# Side-chain replacements in an antibody Fv against a colicin D domain-containing protein

The target was a colicin D domain-containing protein from Mycobacteriales, possibly one domain of a longer chain.

Target sequence: MIDEVPLQTDLRQIEEKYSQHAEDFGVTDPRGRAGFGNFDRALKQFVDDPATMHIQGTFRGQPAILNYNPDSGLCVIQKPDGTFISGWKLSPEQTHNVLTRGSL

Starting Fv: VH: QVQLVESGGGVVQPGRSLRLSCAASGFTSRNPLMHWVRQAPGKGLEWVALIIDEEGLTYYADSVKGRFTISRDNSKNTVYLQVNTLRAEDTALYYCARPNPRLRYGVLDGLGYWGQGTLVTVSS VL: QSVLTQPPSVSAAPGQMVTISCSGSSSNIGRKGVSWYQHLPGTAPKLLIYDNNKRPSGIPDRFSGSKSGTSVTLGITGLQTGDEADYYCGTGGSDIPAVVFGGGTKLTVL

The predicted pose of the binder on its target:
């Protein structure tokens, strides 16, 4: 059985990443409690999607899980303990780096 | 059940072309990435090409660059390999293959699903 | 010439144990996970091992993998005549996200 690392989010990180990245995950609500809740839910559903690959790699030189979905081009990054870092739609160069070096 | 089925192989003269198809079924994703891998008679497995998404993020082995084009039709859940300017050394059994995304925490190094292969014979 | 080096053949008797090596470099095996494939004549290749030592569901535990530095090893215990096949190691490419295969090892069960 493969270890499951659930995505762990906190409101501060959700708020910090919302304006930059929520639309990538289909969340278009105005900034506020409902939008933050929808973003949190979308991130967790993304990581749990059966098509999402869970790549053990690095983010800015630190160990990380890169949850990459080739269907959408989206990636959600978490620490090895599950803590949400960020997520967005990868550029072609970022996709290349994830798939060759496991790094962002 | 996940299934990959290749087709389009045949016997052709050098310099000619074929289009190989890889029909996918049973996947939850509409746009799974797909590799092509070939095996020439008496030889080992050789990676050929990869398509990641419809927008054309594609990669090719040096031995086929400029001659082969990988593409997809997501409405048919099918990946194609257009094999042009065929040479005798392109004679091989061509497989499509892809990672199994249910293999969590793995690096993209494991091809968990394979088709049965389609044979291309380049003969003059 | 393959970037990943495997012995061309190995053999052992039924019930015995065999190992198959796959040697690479710091830029591939030294940094990346390695997969192993069984290729029985007339069938599609089958993934036996991924990420150096993990088995997909349905692969018996008599197949094992290990890694040391720039080399990996597939171990097969309790050899059966049905294990007679070609075995390939594979890893991710350095410059492109290819799967780079070793040259293959033919296992004969005598």
């Amino acid at each position: 059985m493969i270890d499951e690392v659930p995505l762990q989010t906190d409101l501060r990180q959700i708020e910090e990443k919302y304006s930059q990245h929520a639309e990538d995950f289909g969340v278009t609500d105005p900034r506020g409690r409902a939008g933050f809740g929808n973003f949190d839910r979308a991130l967790k559903q993304f990581v749990d999607d059966p098509a999402t690959m869970h790549i053990q790699g690095t983010f800015r030189g630190q160990p990380a899980i890169l949850n990459y979905n080739p269907d959408s081009g989206l990636c959600v990054i978490q620490k090895p303990d599950g803590t949400f870092i960020s997520g967005w739609k990868l550029s072609p160069e970022q996709t290349h780096n994830v798939l060759t070096r496991g790094s962002l | 059940q996940v299934q990959l089925v290749e087709s389009g192989g045949g016997v052709v003269q050098p310099g000619r072309s074929l289009r190989l198809s890889c029909a996918a079924s049973g996947f939850t994703s509409r746009n799974p990435l797909m590799h092509w891998v070939r095996q020439a008679p008496g030889k080992g497995l050789e990676w050929v090409a990869l398509i990641i998404d419809e927008e054309g993020l594609t990669y090719y082995a040096d031995s086929v660059k400029g001659r082969f084009t990988i593409s997809r039709d997501n409405s048919k859940n099918t990946v194609y390999l257009q094999v042009n300017t065929l040479r005798a050394e392109d004679t091989a059994l061509y497989y499509c293959a892809r990672p199994n995304p249910r293999l969590r925490y793995g690096v993209l190094d494991g091809l968990g699903y394979w088709g049965q292969g389609t044979l291309v014979t380049v003969s003059s | 010439q393959s970037v990943l080096t495997q012995p061309p053949s190995v053999s052992a008797a039924p019930g015995q144990m065999v190992t198959i090596s796959c040697s690479g470099s710091s830029s591939n095996i030294g940094r990346k996970g390695v997969s192993w494939y069984q290729h029985l004549p007339g069938t599609a290749p089958k993934l036996l091992i991924y990420d150096n030592n993990k088995r997909p569901s349905g692969i018996p535990d008599r197949f094992s993998g290990s890694k040391s530095g720039t080399s990996v090893t597939l171990g097969i215990t309790g050899l059966q005549t049905g294990d007679e096949a070609d075995y390939y190691c594979g890893t991710g490419g350095s410059d492109i996200p290819a799967v780079v295969f070793g040259g293959g090892t033919k296992l004969t069960v005598l």

The target site comprised a helical face (P92, T95, H96, L99, T100), a strand (M53 to Q56), a loop bearing P70 and D71, and acidic D3 and E4 near the N-terminus. Numbering is sequential along each chain and follows no antibody scheme. All structures and binding outcomes were computed, and none was measured experimentally. Each step modified the current lead, initially the starting Fv, and was compared with it.

## Step 1. Light-chain D51L/G93P

Light-chain D51 had no persistent target contact, and G93 only grazed target T100. The variant was predicted to bind far worse and was discarded. It could not be placed reliably on the target. Proline may have distorted CDR-L3, but neither replacement was tested alone.

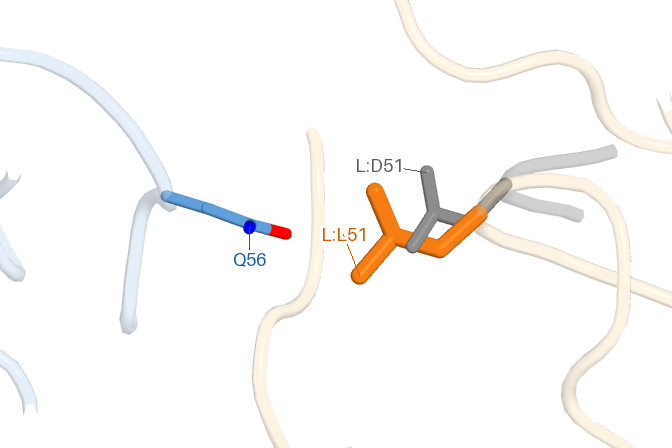
Light-chain D51L near target Q56, with the old side chain gray, the new one orange and the target blue. Dashes in these pictures mark polar contacts in a single prediction; the text goes by what most predictions agree on, which may be fewer bonds.

## Step 2. Heavy-chain E54A/E55D

Neither CDR-H2 glutamate engaged the target consistently. Predicted binding was far better, and this pair entered the current lead. Heavy-chain A54 formed a backbone-to-backbone hydrogen bond with target P70, and heavy-chain D55 a salt bridge with target K89. Heavy-chain P32 also settled against target P70 and D71, although some contacts elsewhere were lost. Shorter side chains probably allowed a closer approach to this target loop.

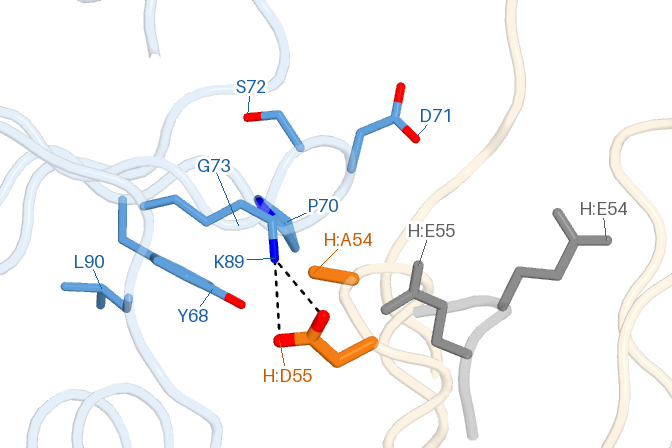
Heavy-chain E54A/E55D near target P70, D71 and K89, with the old binder superposed on the new pose.

## Step 3. Heavy-chain I52V/Y105G

Heavy-chain I52 rested on target P70, while Y105 in CDR-H3 brushed target H54 and Q56. The variant was predicted to bind better and became the current lead. Heavy-chain V52 met target L99, and the new glycine made a backbone-to-backbone hydrogen bond with target Q56. Heavy-chain Y59 regained a hydrogen bond to target H96, although both polar bonds gained in step 2 disappeared. Reduced bulk may have let the loops reseat.

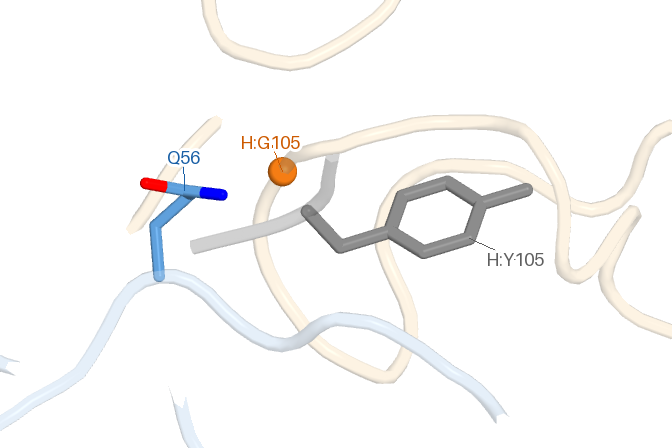
Heavy-chain Y105G beside target Q56.

## Step 4. Heavy-chain R30Y/V52W and light-chain I96Q

Heavy-chain R30 formed a salt bridge with target D71, heavy-chain V52 contacted target L99, and light-chain I96 skimmed target H96 and T100. Binding was predicted to be far worse, so the current lead stood. No dependable pose emerged. Crowding by tryptophan and loss of the charge pair were both plausible causes.

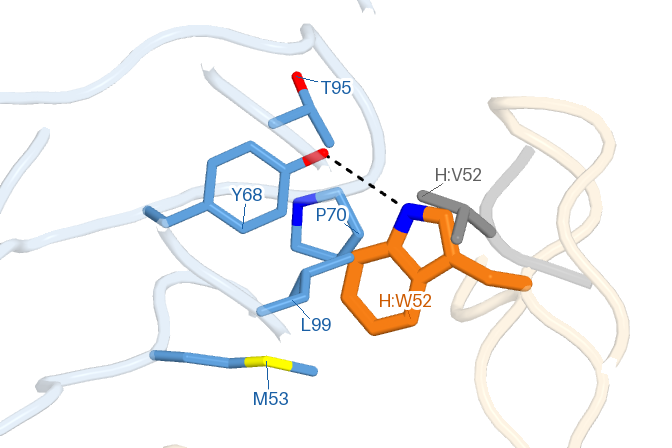
Heavy-chain V52W among target M53, Y68, P70, T95 and L99.

## Step 5. Heavy-chain P32R and light-chain P97G

Heavy-chain P32 lay against target P70, and light-chain P97 against target L99 and T100. This design was predicted to bind far worse and was dropped. The arginine formed a salt bridge with target D71, but the glycine made no lasting contact, and light-chain D95 lost its backbone hydrogen bond to target H96. Removing the prolines probably loosened their loops at a cost the new charge pair could not offset.

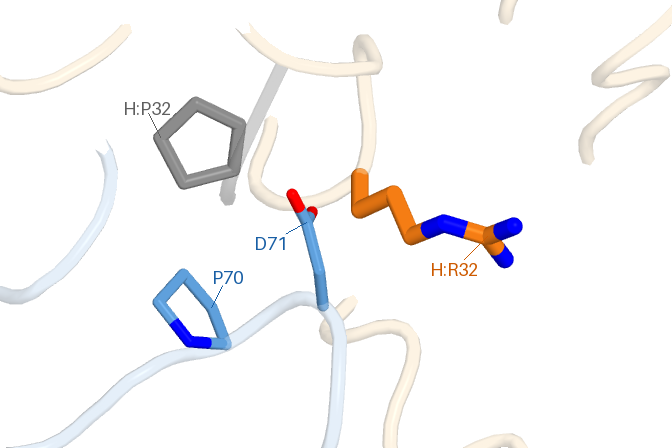
Heavy-chain P32R beside target P70 and D71.

## Step 6. Heavy-chain R30K/L33V and light-chain S94Y

In CDR-H1, R30 paired with target D71 and L33 touched target P70, while light-chain S94 grazed target T100. Predicted binding worsened, and the replacements were not kept. Heavy-chain K30 made a backbone hydrogen bond to target D71 in place of the salt bridge. The valine still touched target P70, and the tyrosine reached target R101. Weaker charge pairing or reduced hydrophobic bulk may have been responsible.

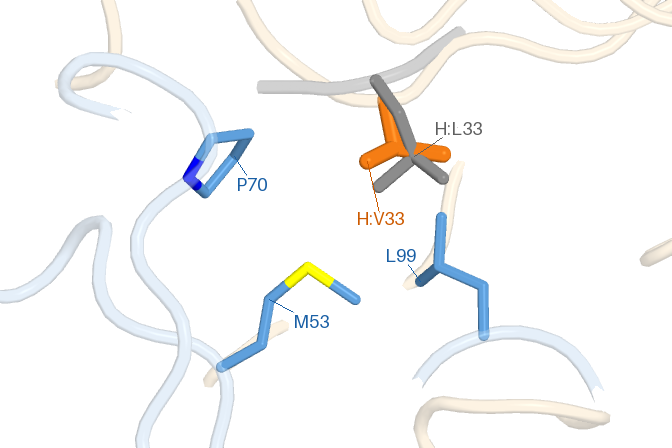
Heavy-chain L33V near target M53, P70 and L99.

## Step 7. Heavy-chain T28N and light-chain D95N

Heavy-chain T28 had marginal contact with target P50, and light-chain D95 hydrogen-bonded through its backbone to target H96. The variant was predicted to bind about as well, leaving the current lead unchanged. Heavy-chain N28 remained peripheral, and light-chain N95 kept the bond, presumably because a backbone interaction did not need the acidic side chain.

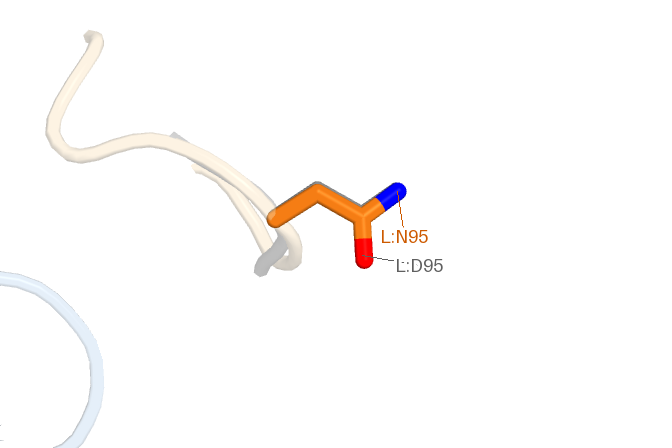
Light-chain D95N, with no target residue near enough to be shown.

## Step 8. Light-chain G93H/P97L

In CDR-L3, G93 lay at the edge of target T100, and P97 covered target L99 and T100. Far worse binding was predicted, and the pair was discarded. Both new residues kept their predecessors' partners, so the contacts did not explain the loss. The loop's shape may have depended on glycine, proline or both.

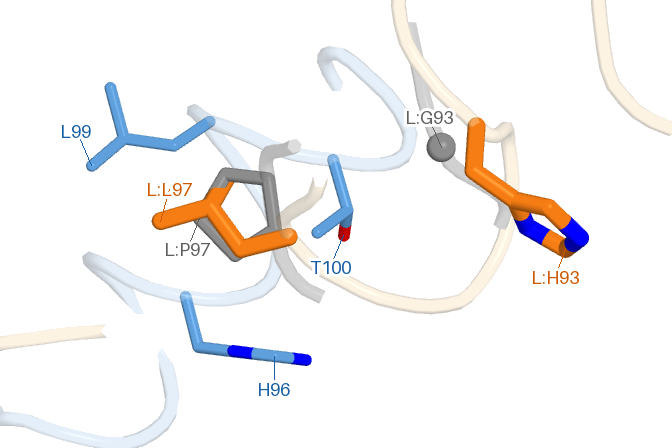
Light-chain G93H/P97L near target H96, L99 and T100.

## Step 9. Heavy-chain R102L/R104K/V107F

Heavy-chain R102 skimmed target E4 and P50. Heavy-chain R104 lay along target D3, E4 and H54, hydrogen-bonding to the D3 backbone, and heavy-chain V107 touched target I55 and L99. The combination was predicted to bind far worse and was set aside. Lysine bonded to target H54 but lost the D3 bond and E4 contact. Phenylalanine added target M53, yet light-chain D95 lost its bond to target H96, suggesting that the larger ring may have displaced neighboring loops.

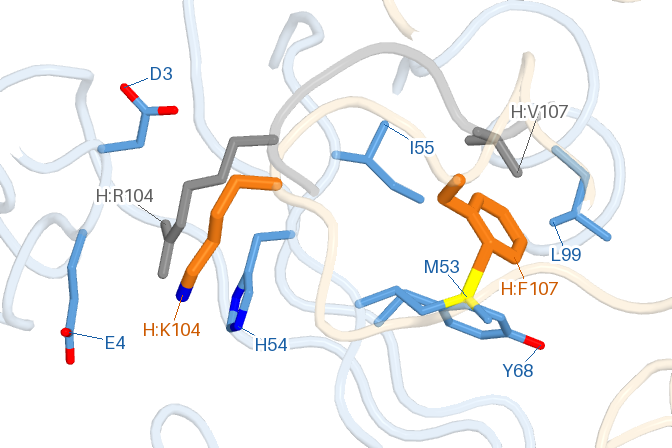
Heavy-chain R104K/V107F near target D3, E4, M53, H54, I55 and L99.

## Step 10. Heavy-chain G56N/R104Y and light-chain S94V

Heavy-chain G56 had no stable partner, heavy-chain R104 spanned target D3, E4 and H54, and light-chain S94 grazed target T100. Predicted to bind better, this variant became the current lead. Tyrosine covered the same target residues and hydrogen-bonded to H54, while the other replacements added no contacts. Heavy-chain V52 shifted from target L99 to P70, and heavy-chain A54 recovered its backbone bond there. An aromatic ring with a polar tip plausibly suited the patch, although its contribution was not isolated.

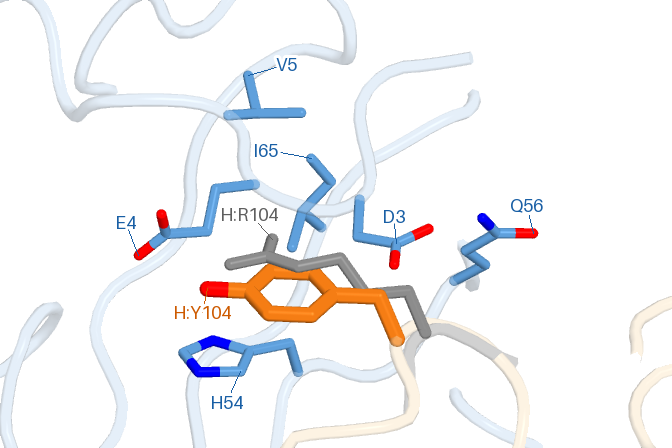
Heavy-chain R104Y near target D3, E4, V5 and H54.

## Step 11. Heavy-chain A54E/Y104R and light-chain V94S

These replacements restored starting residues. Heavy-chain A54 and Y104 had been hydrogen-bonded to target P70 and H54, respectively, and light-chain V94 had brushed target T100. The reversion was predicted to bind worse and was not adopted. Both hydrogen bonds vanished, and the glutamate sat near acidic target D71, consistent with the preferences inferred in steps 2 and 10.

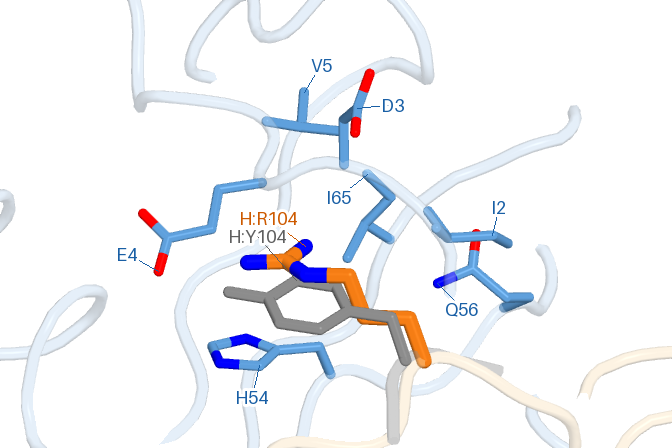
Heavy-chain Y104R near target D3, E4 and H54.

## Step 12. Heavy-chain V52L and light-chain D95S

Heavy-chain V52 touched target P70, and the light-chain D95 backbone bonded to target H96. Predicted binding was far worse, and the current lead was retained. Serine preserved the bond, whereas leucine moved onto target L99. Heavy-chain R30 lost its salt bridge, and heavy-chain L33 left target M53. The longer side chain at heavy-chain position 52 may have pushed its neighbors out of register.

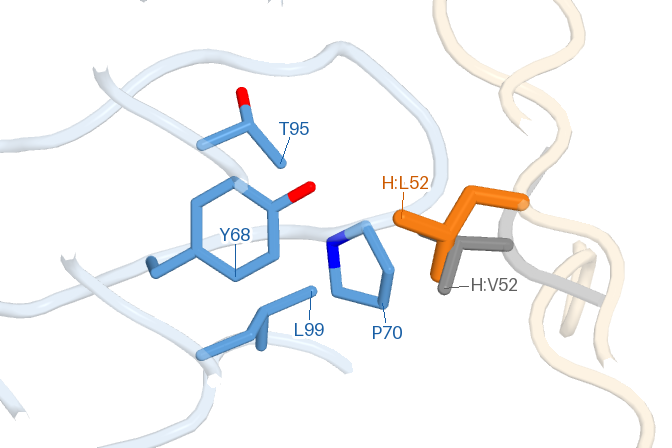
Heavy-chain V52L among target Y68, P70, T95 and L99.

## Step 13. Heavy-chain D55G/Y104L/G105L

Heavy-chain D55 rested on target P92. In CDR-H3, Y104 covered target D3, E4 and H54, and G105 grazed target H54 and Q56. The variant was predicted to bind far worse and was dropped. Heavy-chain G55 lost contact, L104 kept only target H54, and L105 reached target M1. Heavy-chain V107 and L108 both left target I55, suggesting that CDR-H3 had partly lifted from the strand.

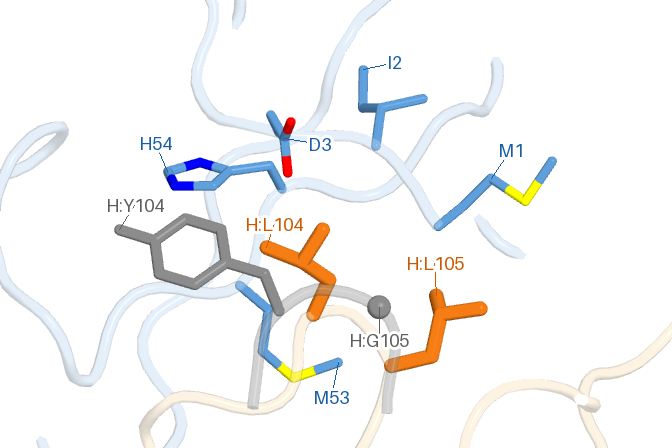
Heavy-chain Y104L/G105L near target M1, D3 and H54, with the old binder superposed on the new pose.

## Step 14. Heavy-chain Y59F and light-chain D95N

Both original residues hydrogen-bonded to target H96. Worse binding was predicted, and neither replacement was kept. Asparagine maintained the backbone bond, while phenylalanine touched the histidine without bonding to it. Heavy-chain Y104 also switched its hydrogen bond from target H54 to the V5 backbone. Because light-chain D95N had been tolerated in step 7, the missing hydroxyl was the likelier cause.

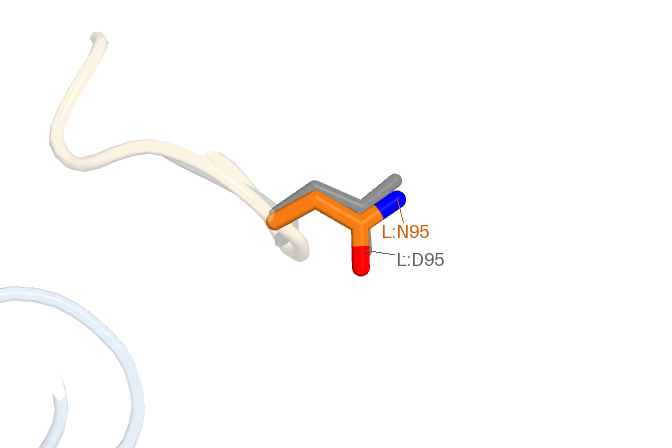
Light-chain D95N, with no target residue within drawing range.

## Step 15. Heavy-chain L108Y and light-chain P97I

Heavy-chain L108 bridged target I55 and L99, and light-chain P97 sat on target L99 and T100. This pair was predicted to bind far worse and was discarded. Tyrosine bonded to the target L99 backbone but left I55, isoleucine kept only target T100, and light-chain D95 lost its bond to target H96. The space around target L99 probably accommodated extra bulk poorly.

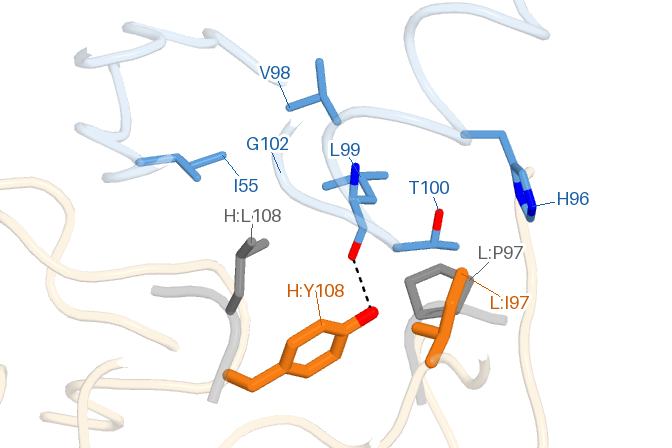
Heavy-chain L108Y and light-chain P97I near target I55, H96, L99 and T100.

## Step 16. Heavy-chain D55S/G105R

Heavy-chain D55 contacted target P92, and heavy-chain G105 lightly touched target H54 and Q56. Predicted binding was essentially unchanged, and the current lead stayed. Serine hydrogen-bonded to target T95, while arginine made only glancing contacts. Target D71 lost its salt bridge with heavy-chain R30 but gained a hydrogen bond from heavy-chain S29, so gains and losses may have balanced.

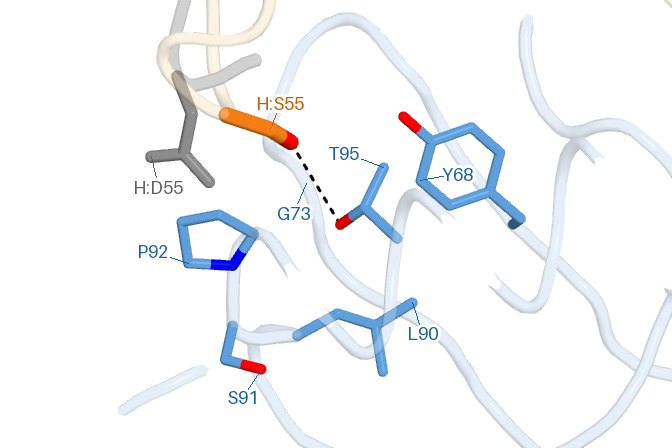
Heavy-chain D55S near target S91, P92 and T95.

## The best design and the target's preferences

The best design arose in step 10 and was predicted to bind far better than the starting Fv, with a confidently modelled interface. It carried heavy-chain I52V/E54A/E55D/G56N/R104Y/Y105G and light-chain S94V.

Final Fv: VH: QVQLVESGGGVVQPGRSLRLSCAASGFTSRNPLMHWVRQAPGKGLEWVALIVDADNLTYYADSVKGRFTISRDNSKNTVYLQVNTLRAEDTALYYCARPNPRLYGGVLDGLGYWGQGTLVTVSS VL: QSVLTQPPSVSAAPGQMVTISCSGSSSNIGRKGVSWYQHLPGTAPKLLIYDNNKRPSGIPDRFSGSKSGTSVTLGITGLQTGDEADYYCGTGGVDIPAVVFGGGTKLTVL

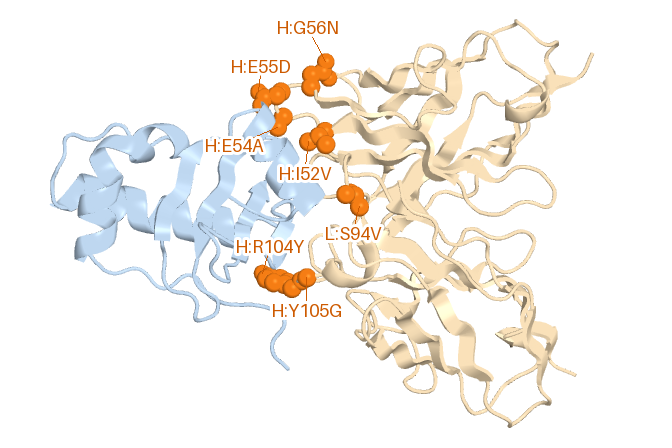
The final complex, with the target pale blue, the binder pale orange and side chains differing from the start as orange spheres.

Because replacements always came in groups, preferences at single positions remained inferences. Around target P70 and D71, the predictions favored heavy-chain R30 for charge pairing, P32 and L33 for nonpolar contact, and compact V52 and A54. Along the target strand and N-terminus, they favored a hydrogen-bonding aromatic, heavy-chain Y104, with the aliphatic V107 and L108 against target M53, I55 and L99. On the target helix, they favored the heavy-chain Y59 hydroxyl and the light-chain D95 backbone at target H96, and light-chain P97 over target L99 and T100.

Some variation was tolerated at heavy-chain positions 28, 55 and 105 and light-chain position 95. The predictions disfavored designs that enlarged heavy-chain V52, A54, V107 or L108, or replaced heavy-chain P32 or light-chain G93 or P97. A new salt bridge or hydrogen bond did not rescue predicted binding when the fit against the target helix was disrupted.